# Fitting a minibinder to the loops of an ester cyclase

This site on an Actinomycetes ester cyclase posed a mixed chemical problem. Much of it was loop, rich in glutamine, glycine and proline, so an 84-residue minibinder had to cover scattered hydrophobic side chains while accommodating the polar groups between them. All structures and binding outcomes here were predicted by computer, not measured in an assay.

Target sequence: MTTIDDVTQLVRDYGRLWDADAPRDLVDRVLAPEVVDHDPQPGQQPGREGLRQVLELYHAVFPDLRLTDDDVLVCADRAVLRWHATGTHEGDQLGIPATHREIRFAGIDIVRIEGGRVVERWGYGNDLQVQQQLS

Starting binder: SKTSKEVLDEFLDRLDAKADELIDPKDKEKQKQFKKFKKIAKKNAKKIIKAAEKRGGLDDDTMAKLPFLQGQHLQTMEMLFGNQ

Structure prediction before any mutation:
């Protein structure tokens, strides 16, 4: 049985996936195996394993990445997470030599929840501002 | 089955093709920047390939990582060399 409090906690745990020190098994507890990412990164494989790849990349590039869940809004089987994050650019895995700058991210994710796990996501971020910080 | 060299060459060929799309052949500064970018991309791809070789070969899970890495590098090229 899923309550609003349970859904809210799931969405906050979804936000914690992005923290560089998140427990490794959190991905398995939060994301359904066949989760659909409607806004995938280029080359992302489908499902939970594709999102695991994205998380691993971001943690490698920003080993101190920290996300703050600014707003969590729950309506029926959908939730909205408005967030910001910071991380220090220390990895070369994006093809840009480490700048050692603090990078500020912000965005909104929408998730659909079924069976106590995220089954779909949409994600929208401040890509242009991030590009300017990495230039 | 493909060799490590063939896999690496295919990875880099896609970056060369994108560079041909985005970079004026007469723009010497951007061509120089692409050479530096490509060295980093090659290093990143080699890390994945070498890790797979240590585990006994180019397994399916490791080979799934190369298209993702390539996609990330292509997106970075749009940022660095595209009309932004």
């Amino acid at each position: 049985m899923t309550t609003i409090d349970d859904v809210t906690q799931l969405v906050r745990d979804y936000g914690r996936l992005w923290d560089a020190d998140a427990p490794r098994d959190l991905v398995d507890r939060v994301l359904a195996p066949e989760v659909v990412d409607h806004d995938p990164q280029p080359g992302q494989q489908p499902g939970r394993e594709g999102l695991r790849q994205v998380l691993e990349l971001y943690h490698a590039v920003f080993p101190d990445l920290r996300l703050t869940d600014d707003d969590v809004l729950v309506c029926a089987d959908r939730a909205v997470l408005r967030w910001h994050a910071t991380g220090t650019h220390e990895g070369d895995q994006l093809g840009i030599p480490a700048t050692h700058r603090e990078i500020r991210f912000a965005g909104i994710d929408i998730v659909r929840i079924e069976g106590g796990r995220v089954v779909e996501r949409w994600g929208y971020g401040n890509d242009l501002q991030v590009q300017q910080q990495l230039s | 089955s493909k060799t490590s060299k063939e896999v690496l060459d295919e990875f880099l060929d896609r970056l060369d093709a994108k560079a041909d799309e985005l970079i004026d052949p007469k723009d010497k500064e951007k061509q120089k920047q692409f050479k530096k970018f490509k060295k980093i991309a090659k290093k990143n791809a080699k890390k994945i390939i070498k890790a797979a070789e240590k585990r006994g070969g180019l397994d399916d899970d490791t080979m799934a990582k190369l298209p993702f890495l390539q996609g990330q590098h292509l997106q970075t090229m749009e940022m660095l060399f595209g009309n932004q």

The binder met the target with its second and third helices. Each variant was made from the working design, the best binder up to that point.

## 1. N44S/Q75W

N44S/Q75W ranked far lower than the start. Binder N44 had hydrogen-bonded to the backbone of target D92, and binder Q75 had rested on target P42. The variant could not be placed reliably; serine may have been too short, or tryptophan too bulky.

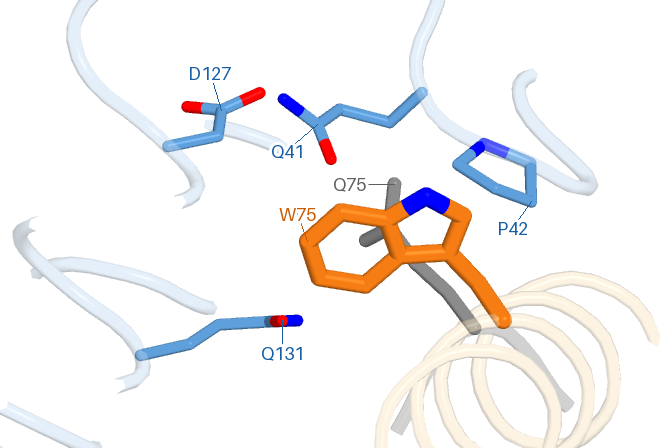
Q75W, with the old side chain gray, the new one orange, and target Q41, P42, D127 and Q131 blue. Throughout, dashed lines are the polar contacts of just the one model drawn; the text counts only contacts that most of the models share.

## 2. I40V/M79L

I40V/M79L scored below the start. Valine kept isoleucine's contacts with target G95 and P97. Leucine stayed against target Q131 and added a backbone hydrogen bond to it, but lost methionine's contact with target I96. Either shorter side chain may have loosened the packing.

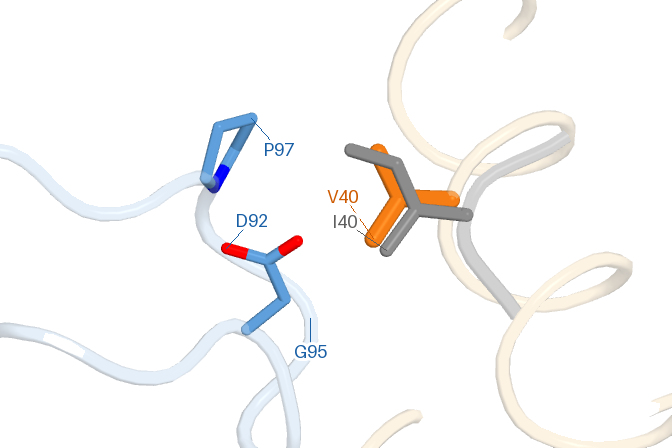
I40V beside target D92, G95 and P97.

## 3. F68K/M79E

With F68K/M79E, the binder ranked much lower and had no dependable binding geometry. Phenylalanine had touched target V54 and L57, among others, and methionine target I96. Putting charges against these hydrophobic surfaces was probably costly.

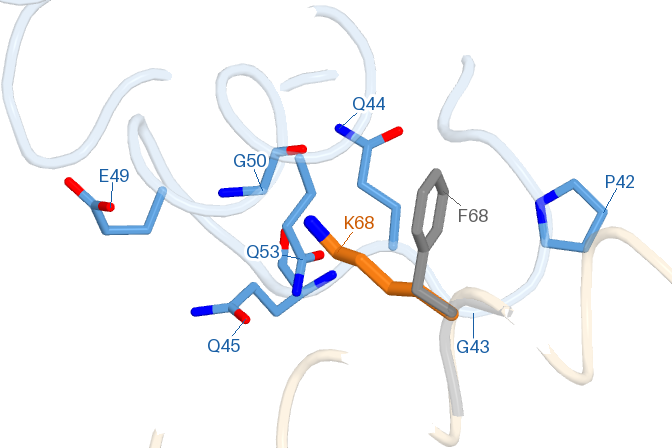
F68K overlaid on the earlier pose, near target G43, Q44 and Q53.

## 4. I40Y/Q72N

I40Y/Q72N fell far below the start, and its placement was uncertain. Tyrosine may have crowded target G95 and P97, where isoleucine had sat, or asparagine may have been too short for glutamine's hydrogen bond to the target P42 backbone.

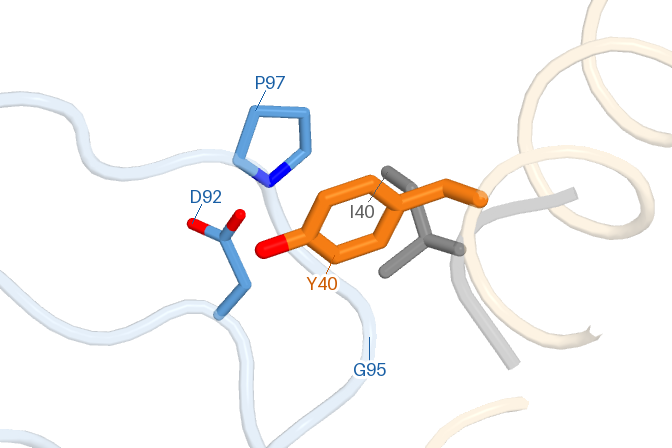
I40Y overlaid on the earlier pose, with target D92, G95 and P97.

## 5. D61E/F68I

D61E/F68I ranked higher and became the working design. Isoleucine kept contact with target Q44, Q53 and V54 but lost G43 and L57. Binder D61 had lacked a steady partner, and its replacement lay near the like charge of target E56. Neither change readily explained the gain, though a new hydrogen bond from binder K65 to target Q53 may have helped.

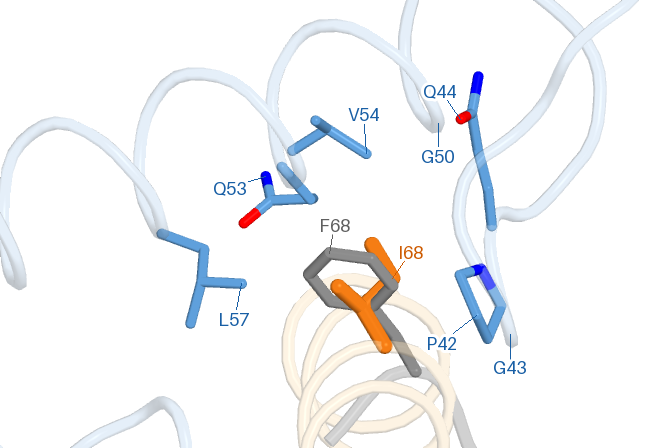
F68I among target G43, Q44, Q53, V54 and L57.

## 6. P67K/H73L

P67K/H73L scored above the working design, and both mutations were kept. Proline had leaned on target G43, which lysine only grazed. Histidine had by then formed hydrogen bonds to the backbone of target Q93 and G95, whereas leucine simply lay against target L94. That hydrophobic pairing may have helped, as may a new bond from binder N44 to target D92, but neither mutation was tested alone.

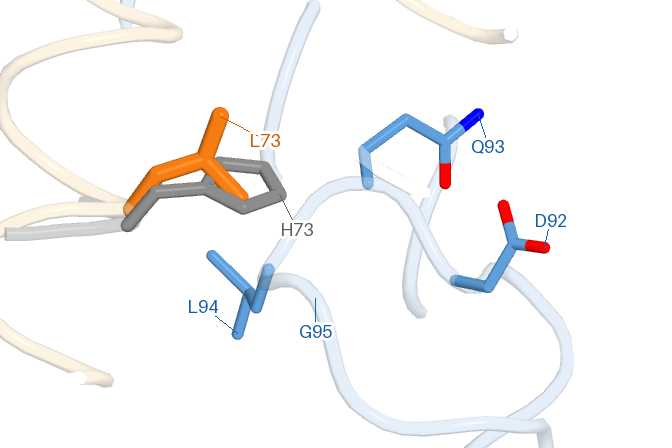
H73L beside target Q93, L94 and G95.

## 7. K43D/K65R

K43D/K65R ranked far lower, yielding no trustworthy model of the complex. Binder K43, on helix 2, had formed a salt bridge with target D92, so aspartate probably turned attraction into repulsion. Binder K65 had only brushed target Q53 and E56.

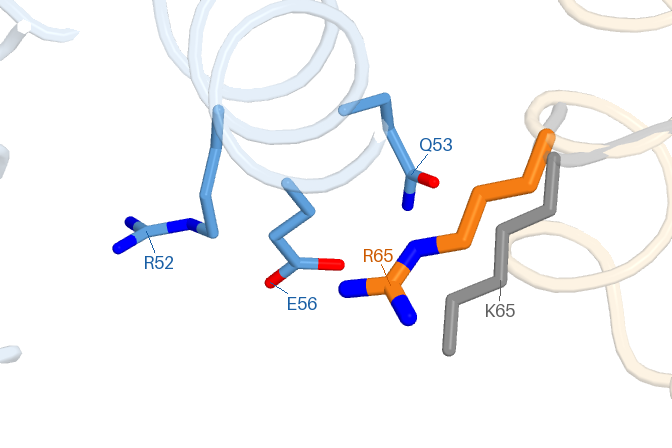
K65R overlaid on the earlier pose, near target R52, Q53 and E56.

## 8. I40V/K43F

The I40V/K43F variant scored far below the working design and could not be positioned with confidence. Phenylalanine had no charge to pair with target D92, and valine offered less surface where isoleucine had covered target D92, G95 and P97.

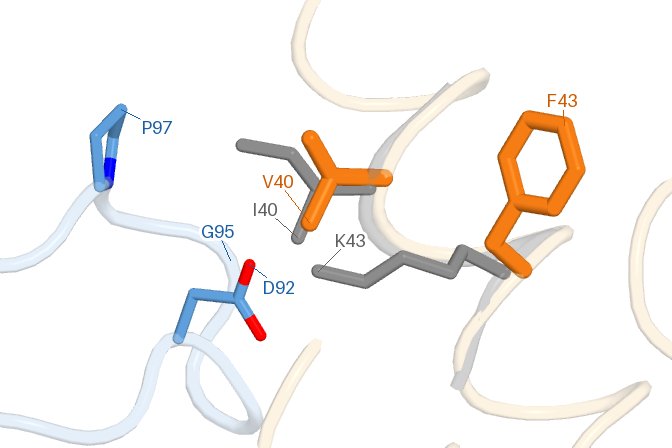
I40V/K43F overlaid on the earlier pose, with target D92, G95 and P97.

## 9. I68F

I68F, a reversion on helix 3, ranked higher and was carried forward. Isoleucine had been touching target G43, Q44 and V54; the ring reached Q53 and L57 as well, probably filling the space better. Binder Q72 also regained its bond to the target P42 backbone. This single change suggested that variant 5 had advanced despite its isoleucine, although the background had since changed.

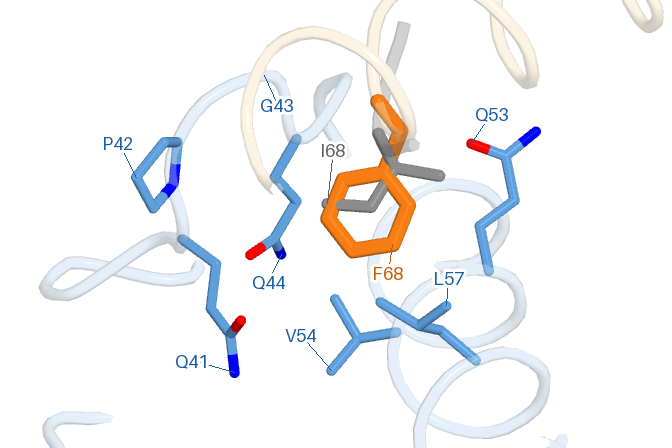
I68F among target G43, Q44, Q53, V54 and L57.

## 10. K43R/L69A

K43R/L69A scored below the new working design. Arginine preserved the salt bridge to target D92, while alanine gave up leucine's faint contact with target Q93. These small differences did not clearly account for the drop.

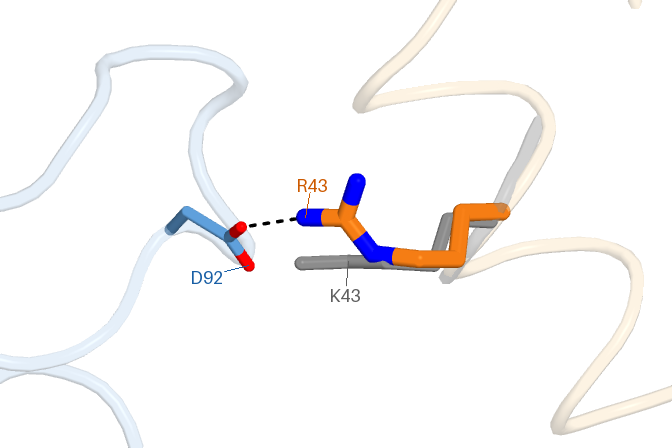
K43R beside target D92.

## 11. A64S

A64S left the ranking about the same and was not adopted. Serine hydrogen-bonded to target Q45 and Q53, which alanine had merely skimmed. Surface hydrogen bonds often just replace bonds to water, which may have happened here.

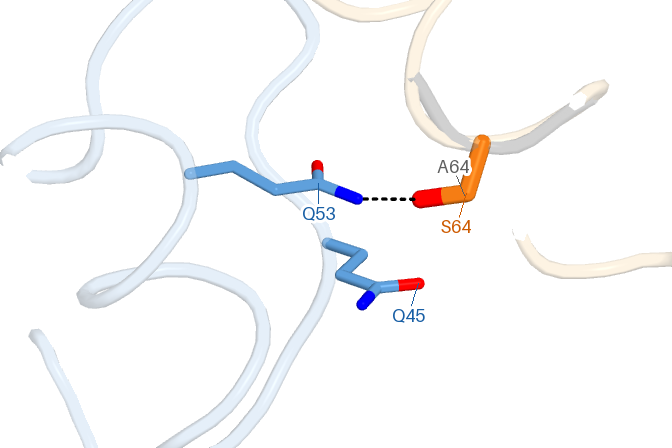
A64S with target Q45 and Q53.

## 12. F37L/L80I

F37L/L80I ranked lower. On helix 2, leucine still met target G95, while on helix 3, isoleucine lost a marginal contact with target S135. A flat ring may have covered the glycine backbone better, but the two effects could not be separated.

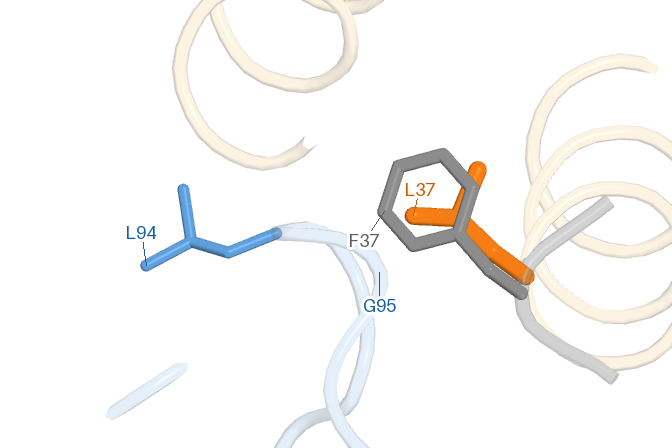
F37L beside target L94 and G95.

## 13. K67N

K67N scored roughly level with the working design, so lysine stayed. Asparagine turned a glancing contact with target G43 into a hydrogen bond to its backbone, perhaps gaining only as much as it cost to displace water.

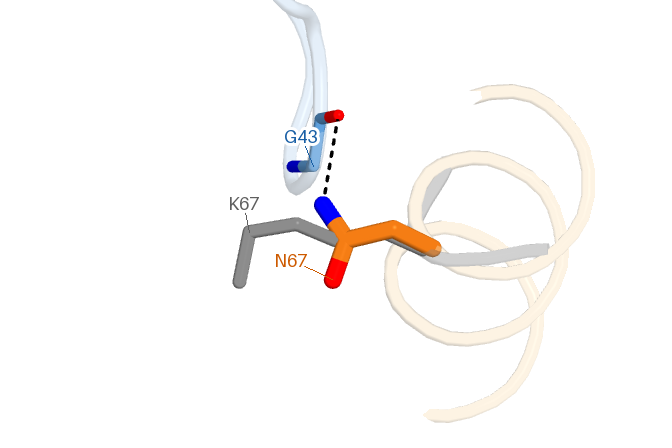
K67N next to target G43.

## 14. A64I/Q72V

A64I/Q72V came in below the working design. Isoleucine, like alanine, hardly reached target Q45 and Q53. Valine retained glutamine's packing against target L57 and L94 but lost its hydrogen bonds to target Q41 and the P42 backbone, a plausible source of the decline.

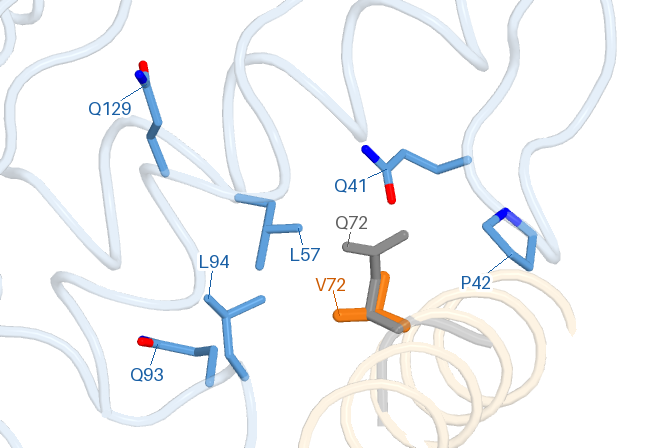
Q72V among target Q41, P42, L57 and L94.

## 15. F37L/F68M

F37L/F68M ranked much lower, with no reliable placement. It removed one ring from target G95 and another from the patch around target V54 and L57. Both replacements were hydrophobic, which suggested that shape mattered too.

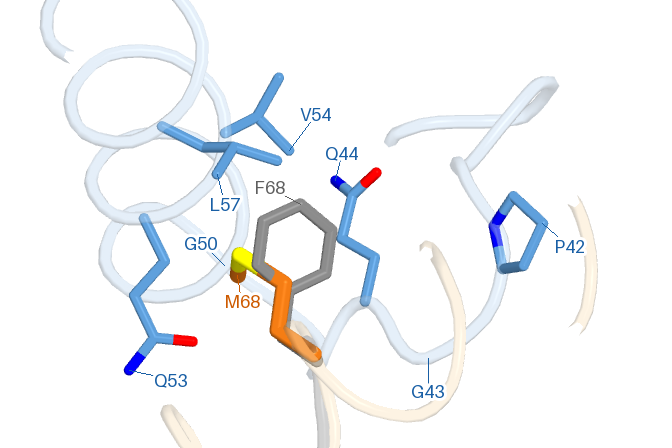
F68M overlaid on the earlier pose, near target Q44, Q53, V54 and L57.

## 16. F68Y/L73K

F68Y/L73K scored far below the working design and left the binding mode unresolved. Tyrosine's hydroxyl may not have fitted where phenylalanine had nestled by target V54, or lysine's charge may have suited target L94 poorly.

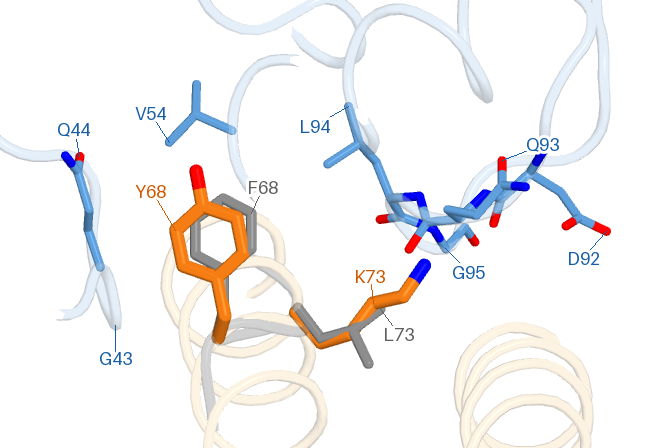
F68Y/L73K overlaid on the earlier pose, with target Q44, V54, Q93 and L94.

## 17. A64L/L73V

With A64L/L73V, the binder ranked far lower. Position 64 remained on the fringe of target Q45 and Q53, while valine only grazed target Q93 and L94, losing leucine's packing on the latter. Valine's shorter reach and weaker helix preference could both have contributed.

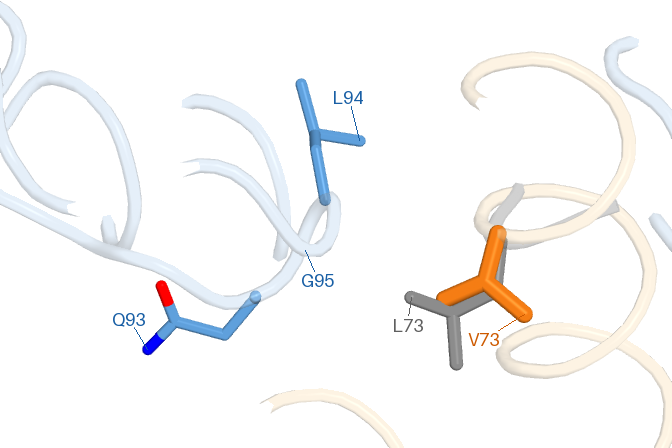
L73V beside target Q93, L94 and G95.

## 18. K43R/K65E

K43R/K65E scored far below the working design, without a credible bound arrangement. Arginine had kept the salt bridge to target D92 in variant 10, which cast some suspicion on glutamate. Binder K65 had made only slight contact with target Q53, but an acid there might have repelled nearby target E56.

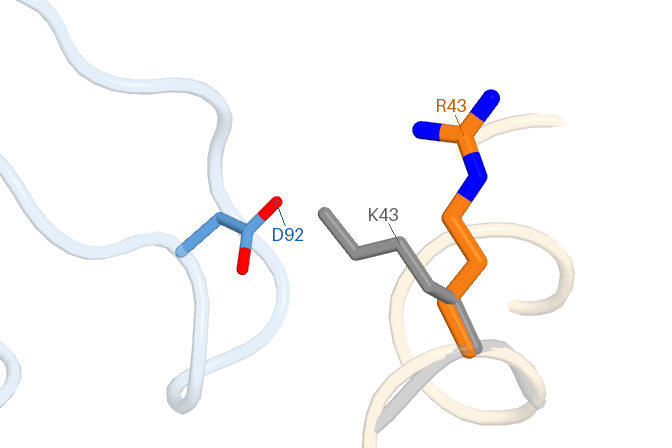
K43R overlaid on the earlier pose, beside target D92.

## The resulting design

The best design was variant 9, carrying D61E/P67K/H73L relative to the start. It ranked far higher than the starting binder, and its interface was predicted with confidence.

Final binder: SKTSKEVLDEFLDRLDAKADELIDPKDKEKQKQFKKFKKIAKKNAKKIIKAAEKRGGLDDETMAKLKFLQGQLLQTMEMLFGNQ

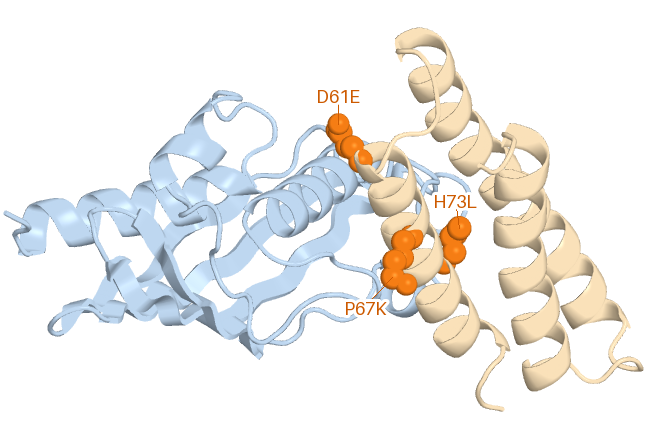
The final complex, with the target pale blue, the binder pale orange and side chains changed from the start as orange spheres.

## What this target wanted

On binder helix 3, the predictions favored phenylalanine at 68, spanning target G43, Q44, Q53, V54 and L57. This was the clearest preference, since the others rested on paired mutations. They also favored leucine at 73 against target L94, and glutamine at 72 bonding to target Q41 and P42. Binder T76, never varied, added bonds to the target L94 backbone and Q131, flanked by binder Q75 and M79.

On helix 2, they favored F37 and I40 covering target G95, with binder K43 and N44 supplying a positive charge and a hydrogen bond to target D92.

The predictions argued against charges on hydrophobic patches, smaller side chains at the main packing positions, and loss of the salt bridge. Extra hydrogen bonds at the rim, from binder positions 64 and 67, brought no clear gain in predicted binding.